Biochemist: The target is an archaeal AMMECR1 domain-containing protein.

Target sequence: MLTKPELIEVDKPTEYPEKVSLGEDGLIVESCFGRGLLLPQVAVEWQWDEEEFLSNTCMKAGLNLDCWLEPDINIYKFQSQIFEE

Starting nanobody: QVQLVESGGGSVQAGGSLRLSCAASGNTDSIYVLGWFRQAPGKEREGVAALWTIDGVTYYADSVKGRFTVSLDNAKNTVYLQMNSLKPEDTALYYCAANHGDVVPPGGLGNWADYWGQGTQVTVSA

Folding the sequences together gives this model.
């Protein structure tokens, strides 16, 4: 199960990497041109750092690798919830 | 291993309404986008509506905005397309579609589907 996505609030785009927890956070990148999603485990599977995770999520939205540095972008994070029953 | 079964198609006069249903079964827990495509005779299949399951965000083709509504009943694993104010140009074979995987392609109405239903015919007469 996935948690409700939370908009990542930053004063400037260079703050995004410090607000992403690899292996815990999935990402959604959204603009007027596209939307893309990567699950939390993908960054771990590919051994990406935070910037690589952000950049690859941009590509999933159909955007440039550096889209997360642009002013008109929304980036959300979410987590996988594990339910024990 | 997702199966999609559409129902609710039929013939109506212009200005009428229909509600399509699509029941999803199999491994449905990993479906991230559900929605509808359509294909009119002699035309390419086009996206109609999409719903992102993580947050309920929806997208619609410009030609159907304000007339069609996509919705999801999680308890029944059923996605619906409420079609109001139907026009003859809405005549098409309507397909339920699903995306299943840990990498989701670009959103909106692009070519995002991994699974398809068999389609249900909608015919709108003038």

Structural biologist: All structures and binding effects here are computed, not measured.

Biochemist: Numbering each chain sequentially, what comes of changing the nanobody's valine 57 to isoleucine in CDR2 and valine 104 to proline in CDR3?

Structural biologist: The pair is predicted to stabilize the complex and becomes the current lead. The pose shifts: Val104 lay against target Leu37, whereas Pro104 meets target Trp46 and Trp48, and position 57 eases off target Arg35. Proline rings often sit well against aromatic faces, though neither substitution is tested alone.

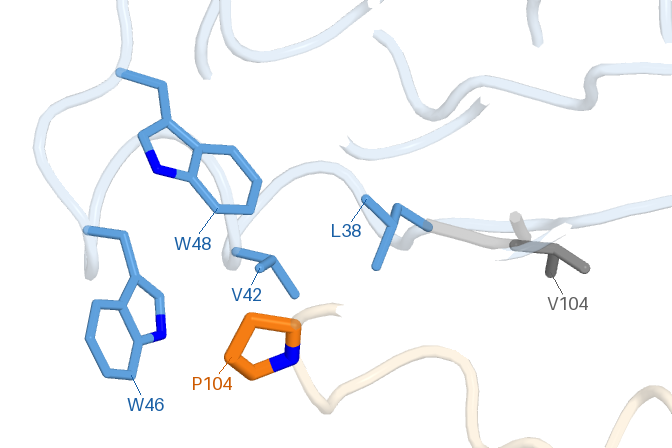
Valine 104 to proline near target Trp46 and Trp48, with the old binder overlaid on the new pose (old side chain gray, new orange, target blue). Only one of the repeated predictions is pictured each time, with dashes for its possible hydrogen bonds; a bond that most other predictions lack is treated as absent in the text.

Biochemist: And aspartate 102 to leucine with valine 103 to isoleucine, in CDR3?

Structural biologist: That is predicted to be severely damaging. Asp102 touched Leu39 and hydrogen-bonded to Gln41 on the target, while Val103's backbone bonded to target Lys60. The mutant has no reliable pose, leaving the cause unclear.

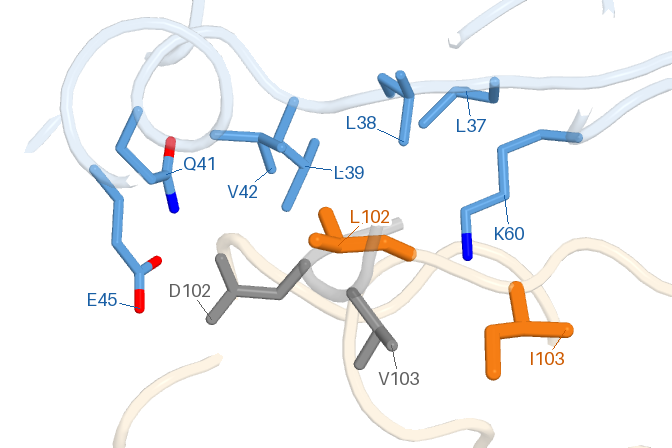
Aspartate 102 to leucine and valine 103 to isoleucine, near target Leu39, Gln41 and Lys60.

Biochemist: What about tyrosine 32 to threonine in CDR1, with proline 104 to phenylalanine?

Structural biologist: Strong destabilization is predicted, and the binder cannot be placed confidently. Tyr32 covered target Leu2 and Leu37. Threonine may be too short for that, and phenylalanine may not fit beside the target tryptophans as proline does.

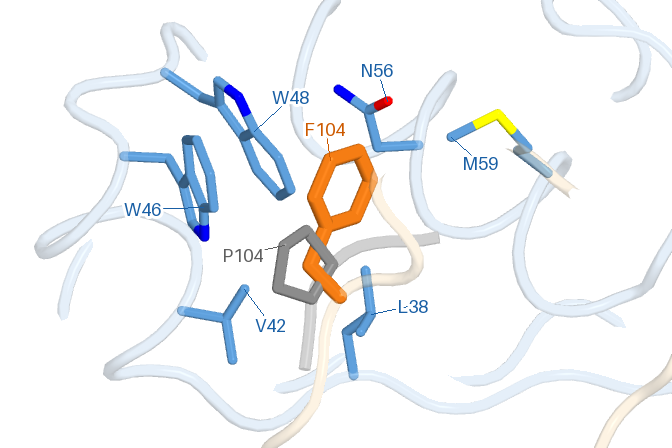
Proline 104 to phenylalanine, near target Trp46 and Trp48.

Biochemist: Tyrosine 32 to methionine, with tryptophan 112 to glutamine in CDR3?

Structural biologist: This mutant is predicted to be damaging. Met32 keeps target Leu37 but loses Leu2, and Gln112 gives up tryptophan's glancing contact around target Lys60. Losing either aromatic surface could matter.

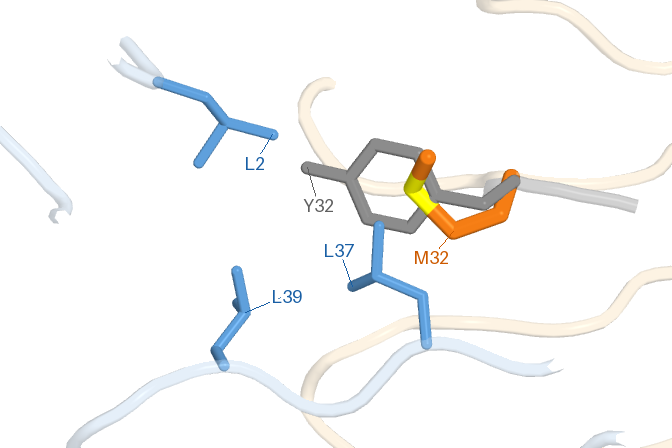
Tyrosine 32 to methionine, near target Leu2 and Leu37.

Biochemist: How about tryptophan 52 to phenylalanine in CDR2 and histidine 100 to aspartate in CDR3?

Structural biologist: They are predicted to be advantageous, and both join the current lead. Phe52 retains target Ile28, Arg35 and Leu37, Asp100 retains the backbone hydrogen bond to target Lys60, and binder Tyr59 gains a bond to target Glu30. The smaller ring apparently suffices, and an acid may suit the nearby lysine.

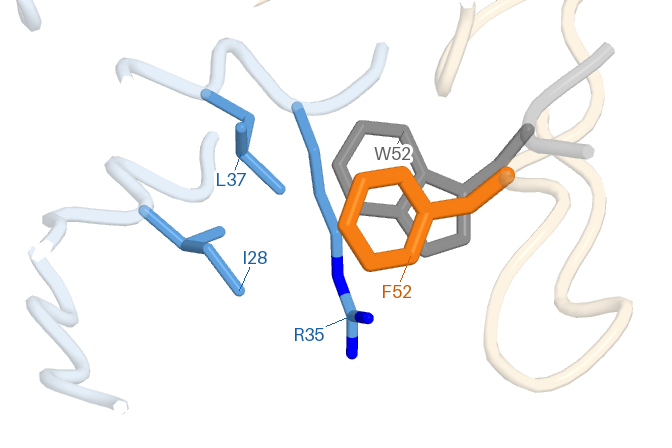
Tryptophan 52 to phenylalanine, near target Ile28, Arg35 and Leu37.

Biochemist: Glycine 101 to asparagine in CDR3, plus aspartate 102 to leucine?

Structural biologist: Together they are predicted to destabilize the complex greatly. Asn101 keeps glycine's backbone bond to target Leu39 and adds contact with Leu37, while Leu102 rests against target Gln41 without aspartate's hydrogen bond. These contacts hardly explain so large an effect; perhaps the loop needs glycine's conformational freedom.

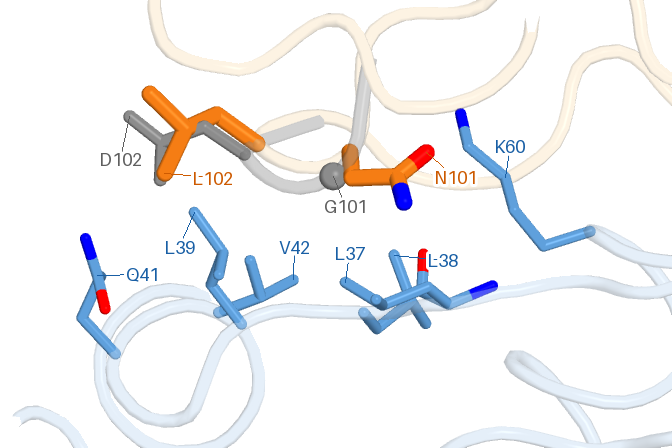
Glycine 101 to asparagine and aspartate 102 to leucine, near target Leu37, Leu39 and Gln41.

Biochemist: Suppose glycine 101 to asparagine comes with tyrosine 59 to arginine, in CDR2.

Structural biologist: That is predicted to be damaging. Arg59 turns tyrosine's hydrogen bond with target Glu30 into a salt bridge, but leaves target Phe33 and Gly34. Asn101 adds a bond to target Leu37's backbone, while binder Asn99 loses one to target Lys60. The new polar contacts seemingly cannot cover the costs.

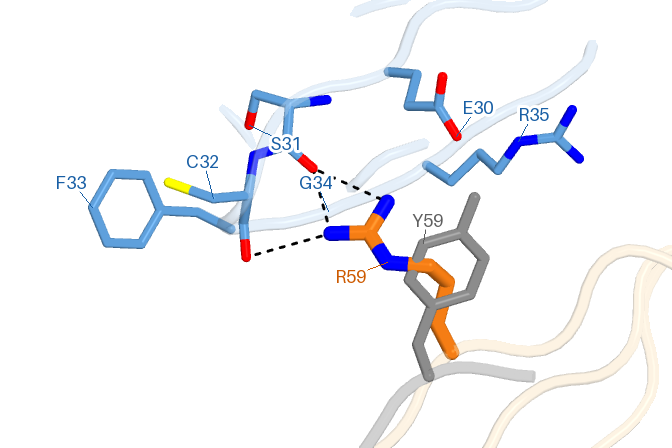
Tyrosine 59 to arginine, near target Glu30, Cys32 and Arg35.

Biochemist: Aspartate 102 to leucine, with proline 104 back to valine?

Structural biologist: Severe damage is predicted, with no trustworthy pose. Removing proline from target Trp46 and Trp48 may cost both packing and loop rigidity, but the substitutions' effects cannot be separated.

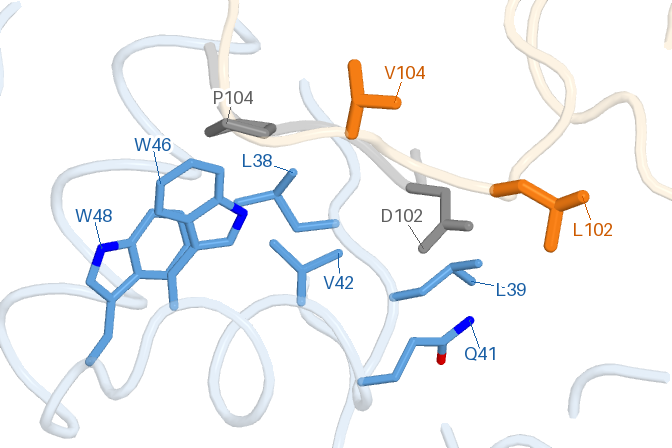
Aspartate 102 to leucine and proline 104 to valine, near target Gln41, Trp46 and Trp48.

Biochemist: What of tyrosine 59 to valine and aspartate 102 to serine?

Structural biologist: They are predicted to destabilize the complex. Val59 only grazes target Phe33, losing tyrosine's hydrogen bonds to Glu30 and Arg35, and Ser102 merely brushes target Leu39 and Gln41. Both side chains may be too short.

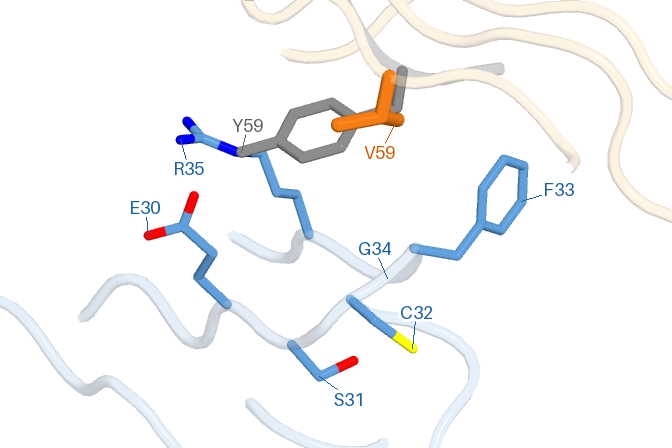
Tyrosine 59 to valine, near target Glu30, Phe33 and Arg35.

Biochemist: Phenylalanine 52 to tyrosine, with aspartate 100 to tyrosine?

Structural biologist: This pair is predicted to be highly damaging. Tyr52 bonds to target Arg35's backbone but leaves Ile28 and Leu37, suggesting that a hydroxyl suits this greasy patch poorly. Tyr100 keeps the backbone bond to target Lys60 but lacks aspartate's charge.

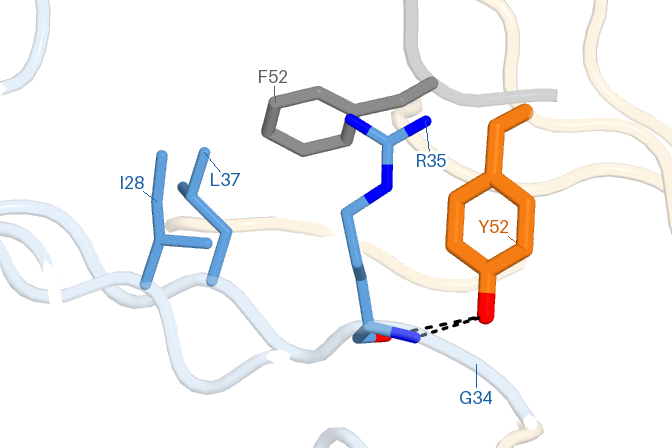
Phenylalanine 52 to tyrosine, near target Ile28, Arg35 and Leu37.

Biochemist: And glycine 101 to aspartate with aspartate 102 to tyrosine?

Structural biologist: The complex is predicted to be sharply destabilized. No dependable pose emerges, so it is only a guess that the added bulk disturbs the loop's hydrogen bonds to target Leu39 and Gln41.

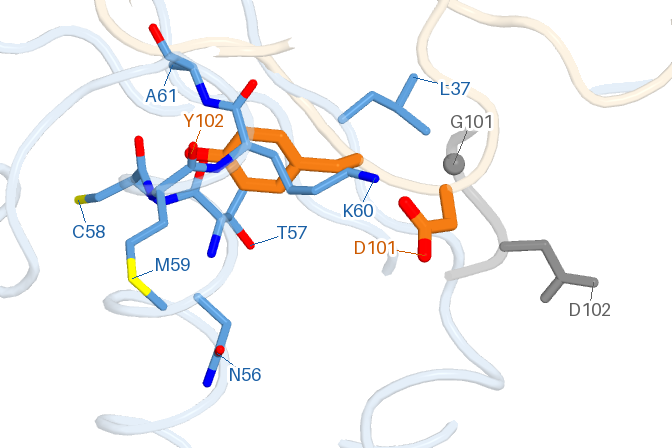
Glycine 101 to aspartate and aspartate 102 to tyrosine, overlaid on the earlier pose near target Leu37, Met59 and Lys60.

Biochemist: Serine 30 to asparagine in CDR1, alongside phenylalanine 52 to tyrosine?

Structural biologist: Heavy damage is predicted. Asn30 reaches target Leu39 more fully than serine did, but Tyr52 again abandons target Ile28 and Leu37, and binder Tyr59 loses target Arg35. The repetition casts suspicion on the added hydroxyl without isolating it.

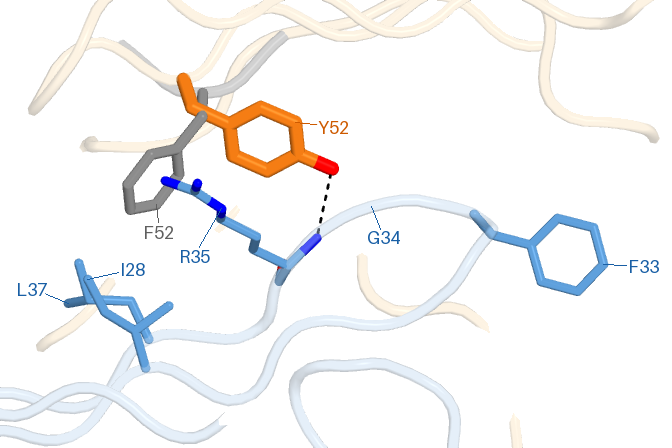
Phenylalanine 52 to tyrosine, near target Ile28, Gly34, Arg35 and Leu37.

Biochemist: How do tyrosine 59 to glycine and glycine 101 to tyrosine fare?

Structural biologist: They are predicted to destabilize the complex strongly. Gly59 loses tyrosine's hold on target Glu30 and Phe33 through Arg35. Tyr101 keeps the backbone bond and lies against target Leu37 and Leu39, but that extra packing apparently cannot compensate.

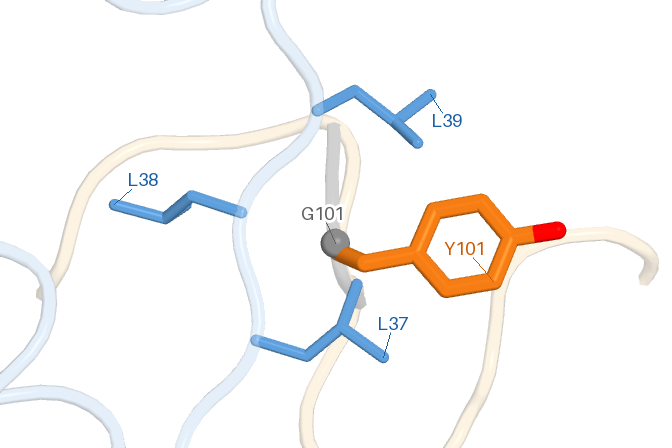
Glycine 101 to tyrosine, near target Leu37 and Leu39.

Biochemist: Valine 33 to arginine in CDR1, with aspartate 102 to leucine?

Structural biologist: This mutant is predicted to stabilize the complex and becomes the current lead. Leu102 rests on target Leu39 and Gln41, giving up a hydrogen bond but removing a negative charge near target Glu45. Val33 grazed target Arg35, while Arg33 has no consistent partner. Binder Tyr32 moves from target Leu2 and Leu39 to Gly36 and Lys60, Ile54 gains target Leu37, and Phe52 loses target Ile28. Relieved repulsion may help, but Leu102 also appears in severely damaging mutants, so its companions seem to matter.

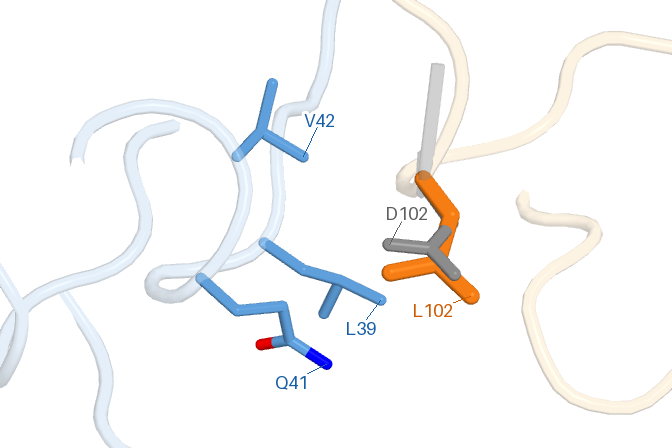
Aspartate 102 to leucine, near target Leu39, Gln41 and Val42.

Biochemist: Phenylalanine 52 to aspartate, with glycine 101 to valine?

Structural biologist: That is predicted to be very damaging. Asp52 replaces ring packing against target Arg35 with a salt bridge, and Val101 adds contact with target Leu37 and Leu39. Burying a charge may be costly, as may restricting the backbone at 101.

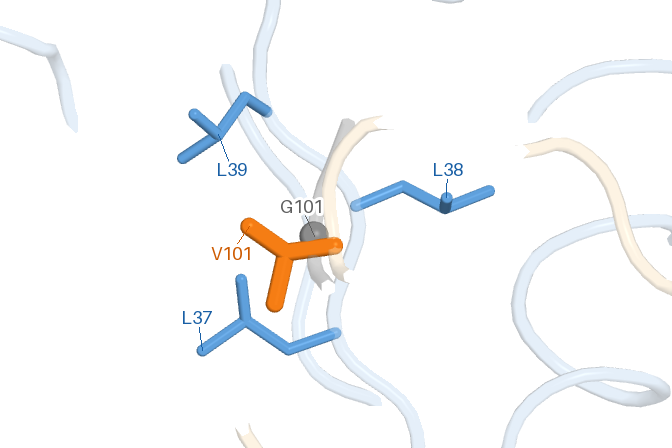
Glycine 101 to valine, near target Leu37 and Leu39.

Biochemist: Glycine 101 to arginine, with proline 104 to serine?

Structural biologist: A large destabilization is predicted, without a credible pose. Arginine could disrupt glycine's backbone pairing with target Leu39, and serine offers the target tryptophans little of proline's nonpolar surface.

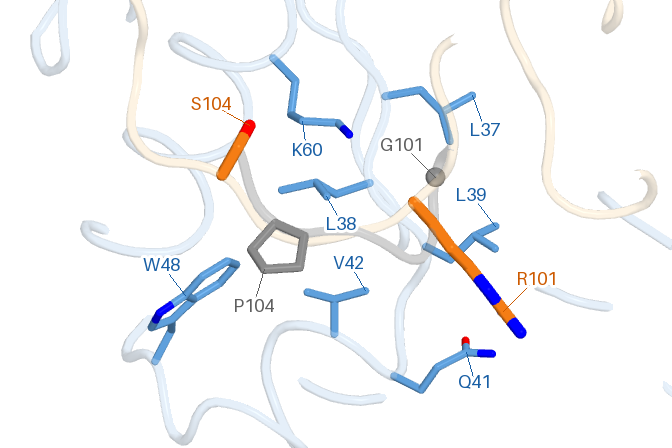
Glycine 101 to arginine and proline 104 to serine, overlaid on the earlier pose near target Leu39 and Trp48.

Biochemist: Which design comes out best?

Structural biologist: The current lead, carrying Arg33, Phe52, Ile57, Asp100, Leu102 and Pro104. It is predicted to form a far more stable complex than the starting nanobody, with moderate confidence in the interface.

Its sequence: QVQLVESGGGSVQAGGSLRLSCAASGNTDSIYRLGWFRQAPGKEREGVAALFTIDGITYYADSVKGRFTVSLDNAKNTVYLQMNSLKPEDTALYYCAANDGLVPPPGGLGNWADYWGQGTQVTVSA

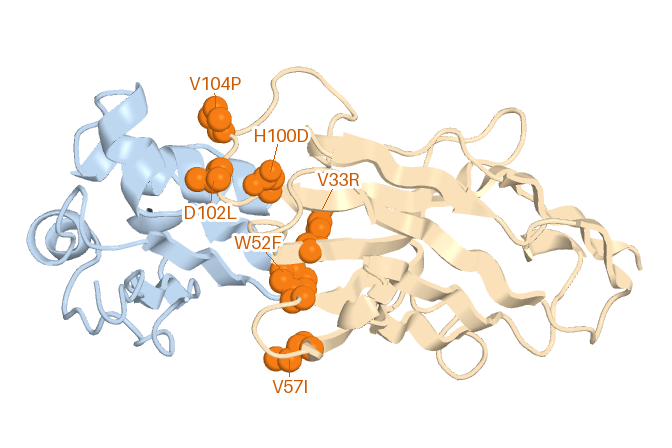
The final complex, with the target pale blue, the binder pale orange and substituted side chains as orange spheres.

Biochemist: So what does this target want from a binder?

Structural biologist: The predictions favor a CDR3 held by its backbone: Gly101 pairs with target Leu39, and positions 100 and 103 bond to target Lys60, which also forms a salt bridge with binder Asp114. They favor proline at 104 against target Trp46 and Trp48, with Pro105 beside target Met59, and leucine at 102 when Arg33 accompanies it. Binder Tyr32 and Ile54 cover target Leu37, while Phe52 and Asp55 offer target Arg35 a ring and a negative charge.

They disfavor side chains at 101, tyrosine or aspartate at 52, and replacing Pro104, Tyr32 or Tyr59, although Tyr59 is not among the final design's main contacts. Since the substitutions come in pairs, each single-position preference remains an inference.